# Reshaping a nanobody against Cmr5

The surface this nanobody covers is mostly helical, with a few loop residues, and it mixes hydrophobic side chains with polar and charged ones. It belongs to Cmr5, a CRISPR type III-B/RAMP module-associated protein from Cyclobacteriaceae.

The target sequence, which may be one domain of the protein: MNKRIEQMIPLAFSAVEESQGLVENGAISKQYNGYIASFGASVVLSGMLMSLIYNHRNSTDQHRVRSEKDKSPLFRALFQVVKQYRNDTASQSGDLLAYYQACTDKRLLKSQIMDAAVAIKLVVRTFKLVD

The starting nanobody: QVQLQESGGGLVQAGGSLRLSCKASGITVSRFFMTWYRQAPGKERELVALISEKGSLLTVDSVKGRFTISRDNVQNTVYLEMNNLKPEDTAVYYCNAVDMRTRASYWGQGTQVTVSS

Co-folded model of the target and the binder:
Amino acid sequence: MNKRIEQMIPLAFSAVEESQGLVENGAISKQYNGYIASFGASVVLSGMLMSLIYNHRNSTDQHRVRSEKDKSPLFRALFQVVKQYRNDTASQSGDLLAYYQACTDKRLLKSQIMDAAVAIKLVVRTFKLVD
Amino acid sequence: QVQLQESGGGLVQAGGSLRLSCKASGITVSRFFMTWYRQAPGKERELVALISEKGSLLTVDSVKGRFTISRDNVQNTVYLEMNNLKPEDTAVYYCNAVDMRTRASYWGQGTQVTVSS
Repeated sequence: MNKRIEQMIPLAFSAVEESQGLVENGAISKQYNGYIASFGASVVLSGMLMSLIYNHRNSTDQHRVRSEKDKSPLFRALFQVVKQYRNDTASQSGDLLAYYQACTDKRLLKSQIMDAAVAIKLVVRTFKLVD
Repeated sequence: QVQLQESGGGLVQAGGSLRLSCKASGITVSRFFMTWYRQAPGKERELVALISEKGSLLTVDSVKGRFTISRDNVQNTVYLEMNNLKPEDTAVYYCNAVDMRTRASYWGQGTQVTVSS
């Protein structure tokens, strides 16, 4: 396991537990395990920008917090891990897509997002997964 | 005045077992993110196993099935049960406690584990 992923694992535990709608009754929907794996594959096939656009959810379109339909709890956790790892308290971006678009060093940020996704995947699998 | 005291290290033959203990004072282990790390001579410190405040466990692939992390809230102690030890497990093992709300981090002094072939 690379050093950045190790450093992100505690941040990922915090982010997963704090993201509203992700952990419910001590469990995580199996769909979120699938979504984080699909995100990694999507970045390889389509690049970071298109993967973030594709997985982006407008909060005004969301009327439920159930994990089967809404990917936003997962991507809020991903954003939190990346911001905390970078110690970035100055950013005004509201989500990971906006954060990526505003970043000047996109190569480094892409690698940090991918490592954060691995850390979140590892953490999600430590929870009880439910249908 | 937070203190973490590791114990239980020593010299053991390959295939043997050890149980490391991390006794905490000044914090309650069930309220902290507890991690075992190790550092072999000439290598960077690496994560081995962890237990979250909520009791979720993670063990790295290199020790999965051989090492088990656990927590005893009455004794305020975190354990690392190490079975089927290999020479490559030789390292100083460190206990780490992190308050995930404040990011305050505490380290023990380490305990030496030596596995002879």

Every structure and binding outcome here comes from computation, not from measurement. Residues are numbered sequentially along each chain, without an antibody numbering scheme. Each design changes the best nanobody so far, called the working design, and is compared with it.

## CDR3 and the target's first helix

The first design makes the change M100->I in CDR3. The starting nanobody cannot be placed reliably on the target, so M100 has no assignable contacts. Computed binding goes up, and this becomes the working design. I100 rests against the target's P10 and L11, a hydrophobic patch that may suit a compact, branched side chain better than a flexible methionine.

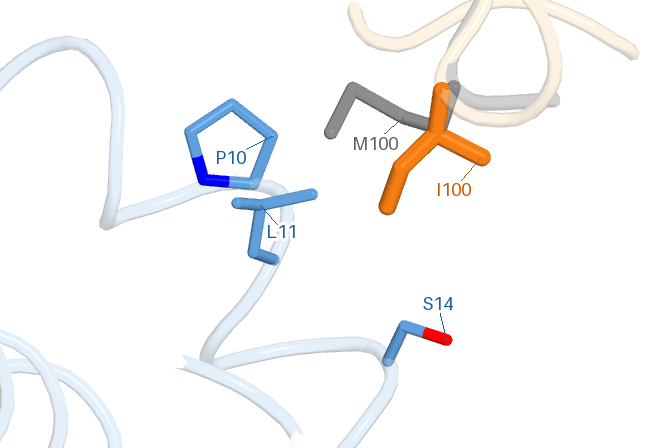
M100->I near target P10, L11 and S14, with the old binder laid onto the new pose, the old side chain in gray, the new one in orange and target residues in blue. Only one of the repeated predictions is pictured each time, with dashes for its possible hydrogen bonds; some don't hold up in repeat predictions, and the text doesn't count them.

## Around the target's F13

Next, S52->H in CDR2 is paired with R103->Q in CDR3. S52 lies against the target's F13, while R103 grazes its L11, Q84 and Y85. The pair is predicted to impair binding and is dropped. The nanobody no longer has a dependable placement. Histidine may crowd target F13, but either change could be responsible.

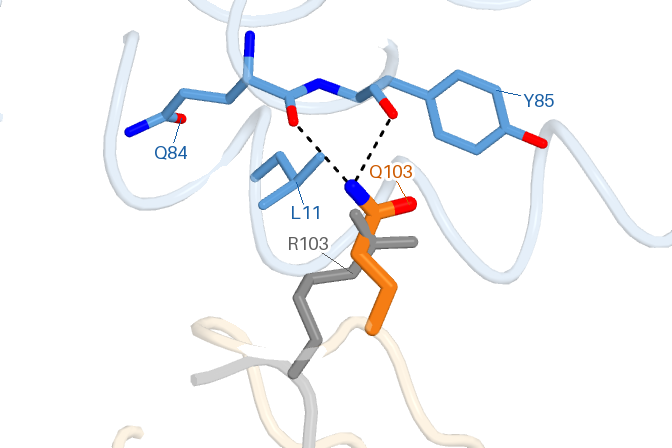
R103->Q, shown with target L11, Q84 and Y85.

L50->F and S52->F put two aromatic rings into CDR2, where L50 touches target I9 and F13, and S52 also meets F13. The modelled interaction gets much weaker, leaving no trustworthy pose. Although aromatic rings often pair well, there may be too little room for two more around the target's own.

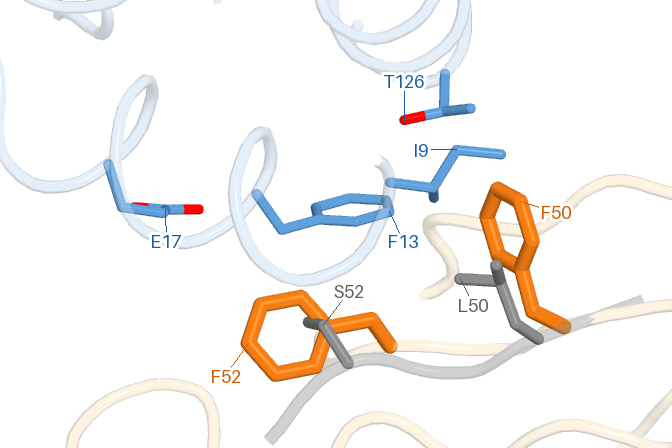
L50->F and S52->F, shown with target I9, F13, E17 and T126.

Another design combines F33->D in CDR1 with S56->A in CDR2. F33 covers target P10 and F13, and S56 touches F13 while hydrogen bonding to target E17. Computed binding falls sharply, and the placement is again uncertain. Aspartate brings a charge to a nonpolar patch and alanine has no hydroxyl to offer E17, so both could contribute.

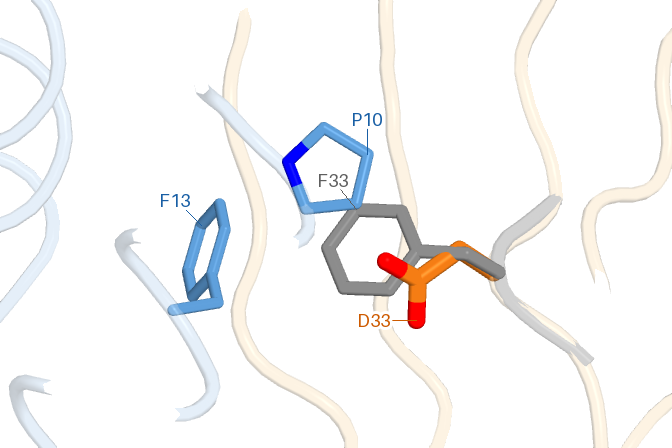
F33->D beside target P10 and F13, with the variant laid onto the earlier design's pose.

S56->R and R103->P come next, replacing the serine that meets target F13 and E17 and the arginine that brushes target L11, Q84 and Y85. This design outperforms the working design by a wide margin in silico, and both changes are carried forward. R56 stretches along the target's F13, T126 and F127, forms a salt bridge with E17 and hydrogen bonds to the backbone of T126. P103 makes no lasting contact. Arginine's long stem and charged tip seem well matched to this mixed surface, though the proline may also matter by shaping CDR3.

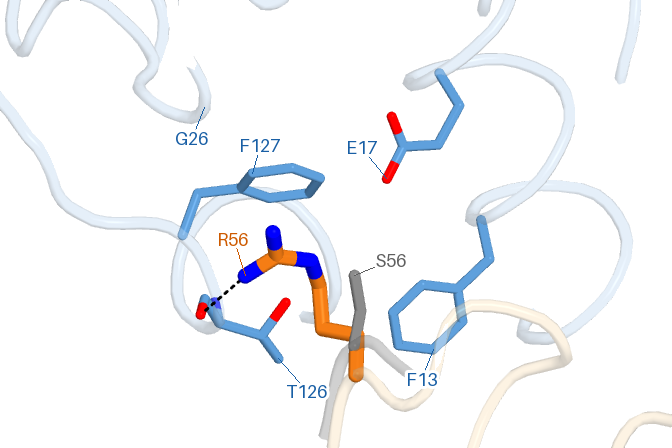
S56->R among target F13, E17, G26, T126 and F127.

On its own, S52->T adds a methyl group to the serine lying against target F13. It is predicted to impair binding severely, so serine stays. T52 still touches F13, and the contacts do not explain the loss. One inference, consistent with the histidine and phenylalanine designs, is that this position has little space to spare.

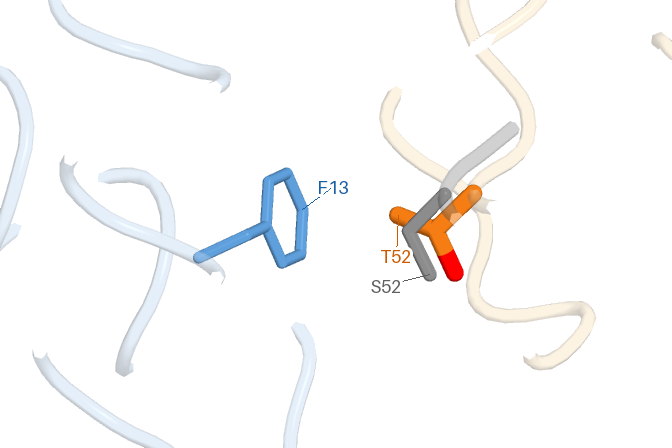
S52->T next to target F13.

## The loops at the rim

F32->Y in CDR1 is tried together with P103->R, which restores the original arginine. Neither F32 nor P103 is in steady contact with the target. The modelled interaction becomes far weaker, and neither change is kept. Y32 makes no steady contact either, while R103 leans on target Y85 and hydrogen bonds to the backbone of Q84 and Y85. Elsewhere, the binder's L58 loses touch with target I9. The nanobody may have shifted, but the two changes cannot be separated here.

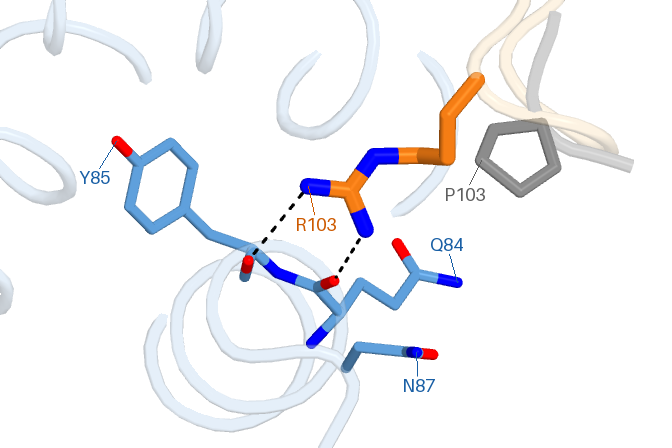
P103->R, shown with target Q84, Y85 and N87.

The following design carries L57->I in CDR2 and R101->T in CDR3. L57 only skims target T126, and R101 has no regular partner on the target. Computed binding is essentially unchanged, and the working design stays as it is. I57 skims T126 in turn and T101 remains free, which suggests that both positions are peripheral.

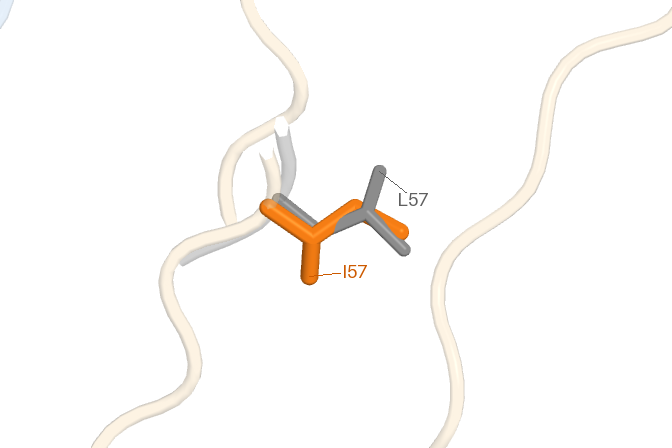
L57->I, with no target residue near enough to be drawn.

S52->T now appears alongside T102->L in CDR3. S52 sits against target F13, whereas T102 has no steady hold on the target. The design underperforms heavily in silico. T52 keeps the F13 contact and L102 gains none. Since threonine at 52 causes a large predicted loss by itself, it is probably enough to account for this one.

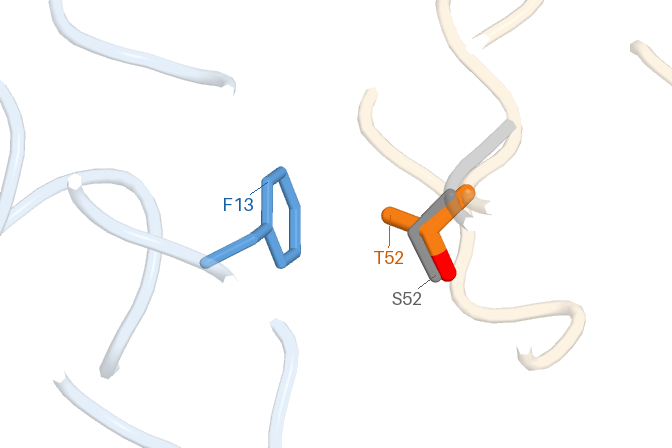
S52->T and the neighboring target residue F13.

## From the target's I9 across to T126

R56->M replaces the arginine that spans target F13, T126 and F127 and makes polar bonds to E17 and the T126 backbone. Computed binding goes down, so arginine is retained. M56 still lies along F13, T126 and F127 but makes neither polar bond, and the binder's R45 gains a backbone hydrogen bond to target K3. Arginine's charged tip therefore appears to add something that a long nonpolar chain cannot.

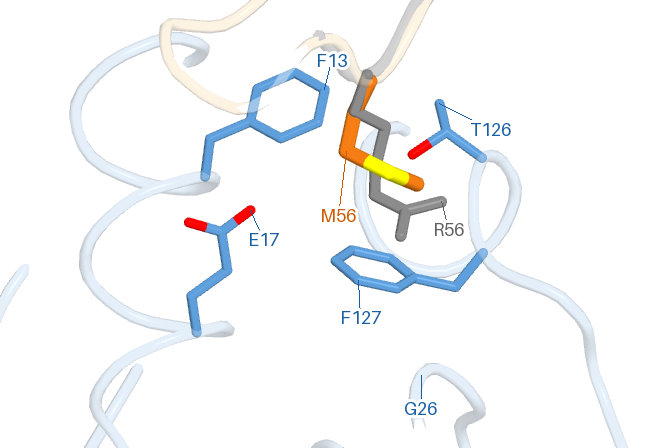
R56->M among target F13, E17, G26, T126 and F127.

F33->L and L50->R alter two binder residues that share target F13, with F33 also covering target P10. The pair is predicted to impair binding greatly and is set aside. No reliable pose remains to inspect. Leucine may cover too little of this nonpolar patch, arginine may force bulk and charge against it, or both.

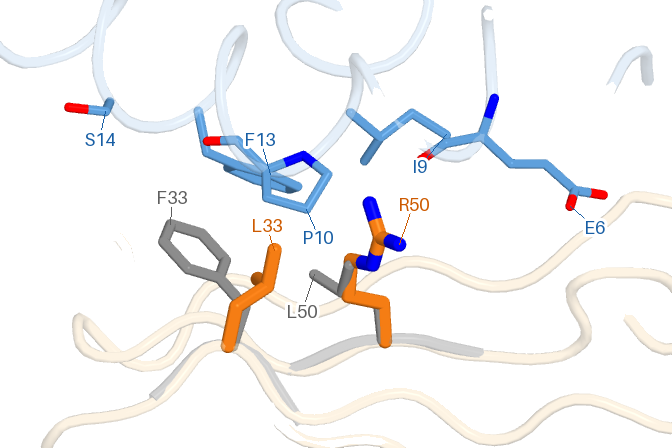
F33->L and L50->R near target E6, I9, P10, F13 and S14, with the variant laid onto the earlier design's pose.

Further along CDR2, L58->Y alters a leucine nestled among target I9, F13, L122 and T126. The modelled interaction gets weaker, and leucine stays. Y58 keeps those neighbors and also reaches target M1, so lost contacts are not the explanation. A larger, more polar ring may simply fit this mostly hydrophobic spot less well.

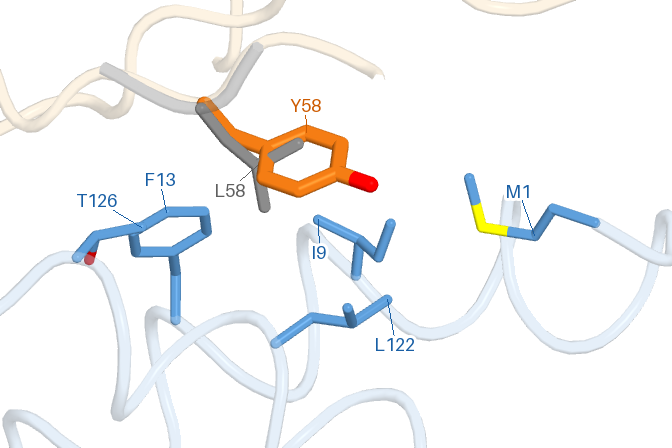
L58->Y among target M1, I9, F13, L122 and T126.

## The polar edges

E53->P in CDR2 is combined with P103->R in CDR3. Neither E53 nor P103 touches the target consistently. Computed binding goes up, and both changes enter the working design. P53 has no steady partner, while R103 hydrogen bonds to the backbone of target Q84 and rests on target N87. Proline might stiffen CDR2 or remove an unfavorable charge, and arginine's contacts might help. Neither can be credited alone, particularly as P103->R accompanies a large predicted loss when paired with F32->Y.

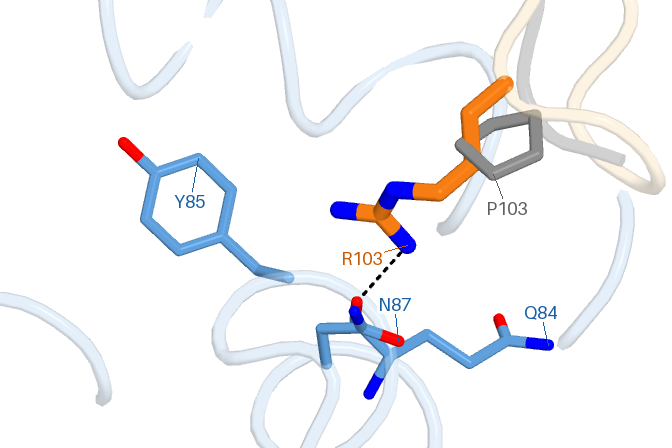
P103->R beside target Q84, Y85 and N87.

K54->N shortens and neutralizes a CDR2 side chain that forms a salt bridge with target E17. The modelled interaction stays about as strong, and lysine remains. N54 hydrogen bonds to E17, and the binder's L50 picks up a contact with target P10. Together these may make up for the lost salt bridge.

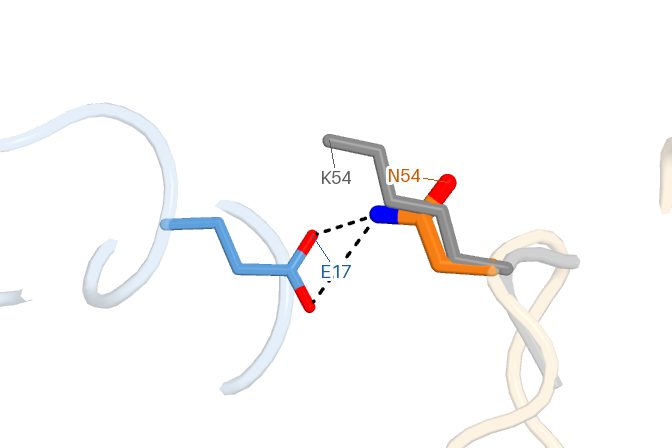
K54->N facing target E17.

## CDR1 and the target's P10

F33->V exchanges the ring lying over target P10 and F13 for a small branched side chain. This design underperforms by a wide margin in silico, so phenylalanine stays. V33 touches only P10. Elsewhere in the binder, R56 loses its hydrogen bond to the target's T126 backbone, L58 parts from target F13, and I100 from target L11. The ring probably helps seat the whole nanobody, which would also fit the aspartate and leucine designs.

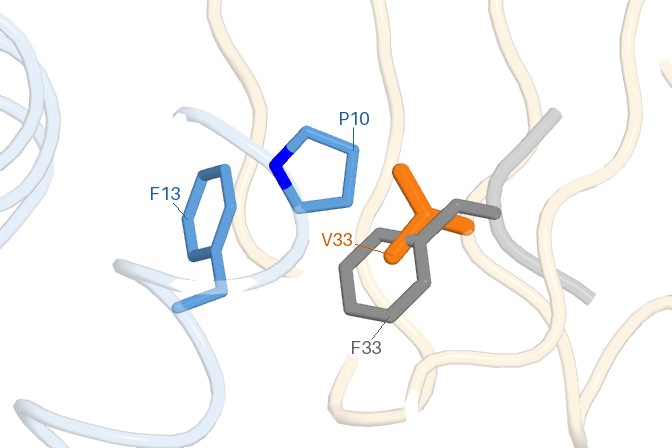
F33->V beside target P10 and F13.

## The whole interface

The best design carries E53->P, S56->R and M100->I, with position 103 back at its original arginine. It far outperforms the starting nanobody in silico, and its interface is predicted with confidence.

Its sequence: QVQLQESGGGLVQAGGSLRLSCKASGITVSRFFMTWYRQAPGKERELVALISPKGRLLTVDSVKGRFTISRDNVQNTVYLEMNNLKPEDTAVYYCNAVDIRTRASYWGQGTQVTVSS

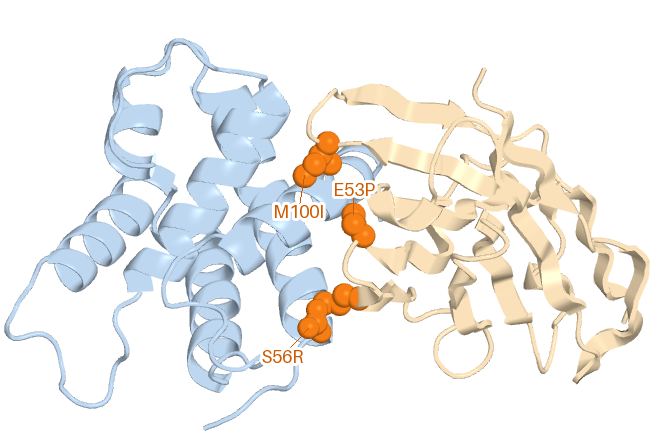
The final complex, with the target in pale blue, the binder in pale orange and the side chains that differ from the start as orange spheres.

The predictions favor a binder that closely surrounds the target's F13 and its hydrophobic neighbors. On the binder, that means an aromatic ring at 33, leucines at 50 and 58, a small serine at 52, and isoleucine at 100 against target P10 and L11. Framework L47 adds contacts with target M1 and E6, though no design tests it.

Around this core, they favor a long, positively charged arginine at 56, lying along target F13, T126 and F127 and bonding to the T126 backbone. In the final model the salt bridge to target E17 comes from the binder's K54, where a hydrogen-bonding asparagine does about as well. The binder's P53 and R103 are supported only as a pair.

The predictions argue against enlarging binder position 52, even by a methyl group, shrinking 33, removing the charge at 56 or putting tyrosine at 58. Bulk or charge at 50 also looks unfavorable, though it is seen only alongside other changes. On this surface, a close fit seems to matter more to computed binding than extra contacts.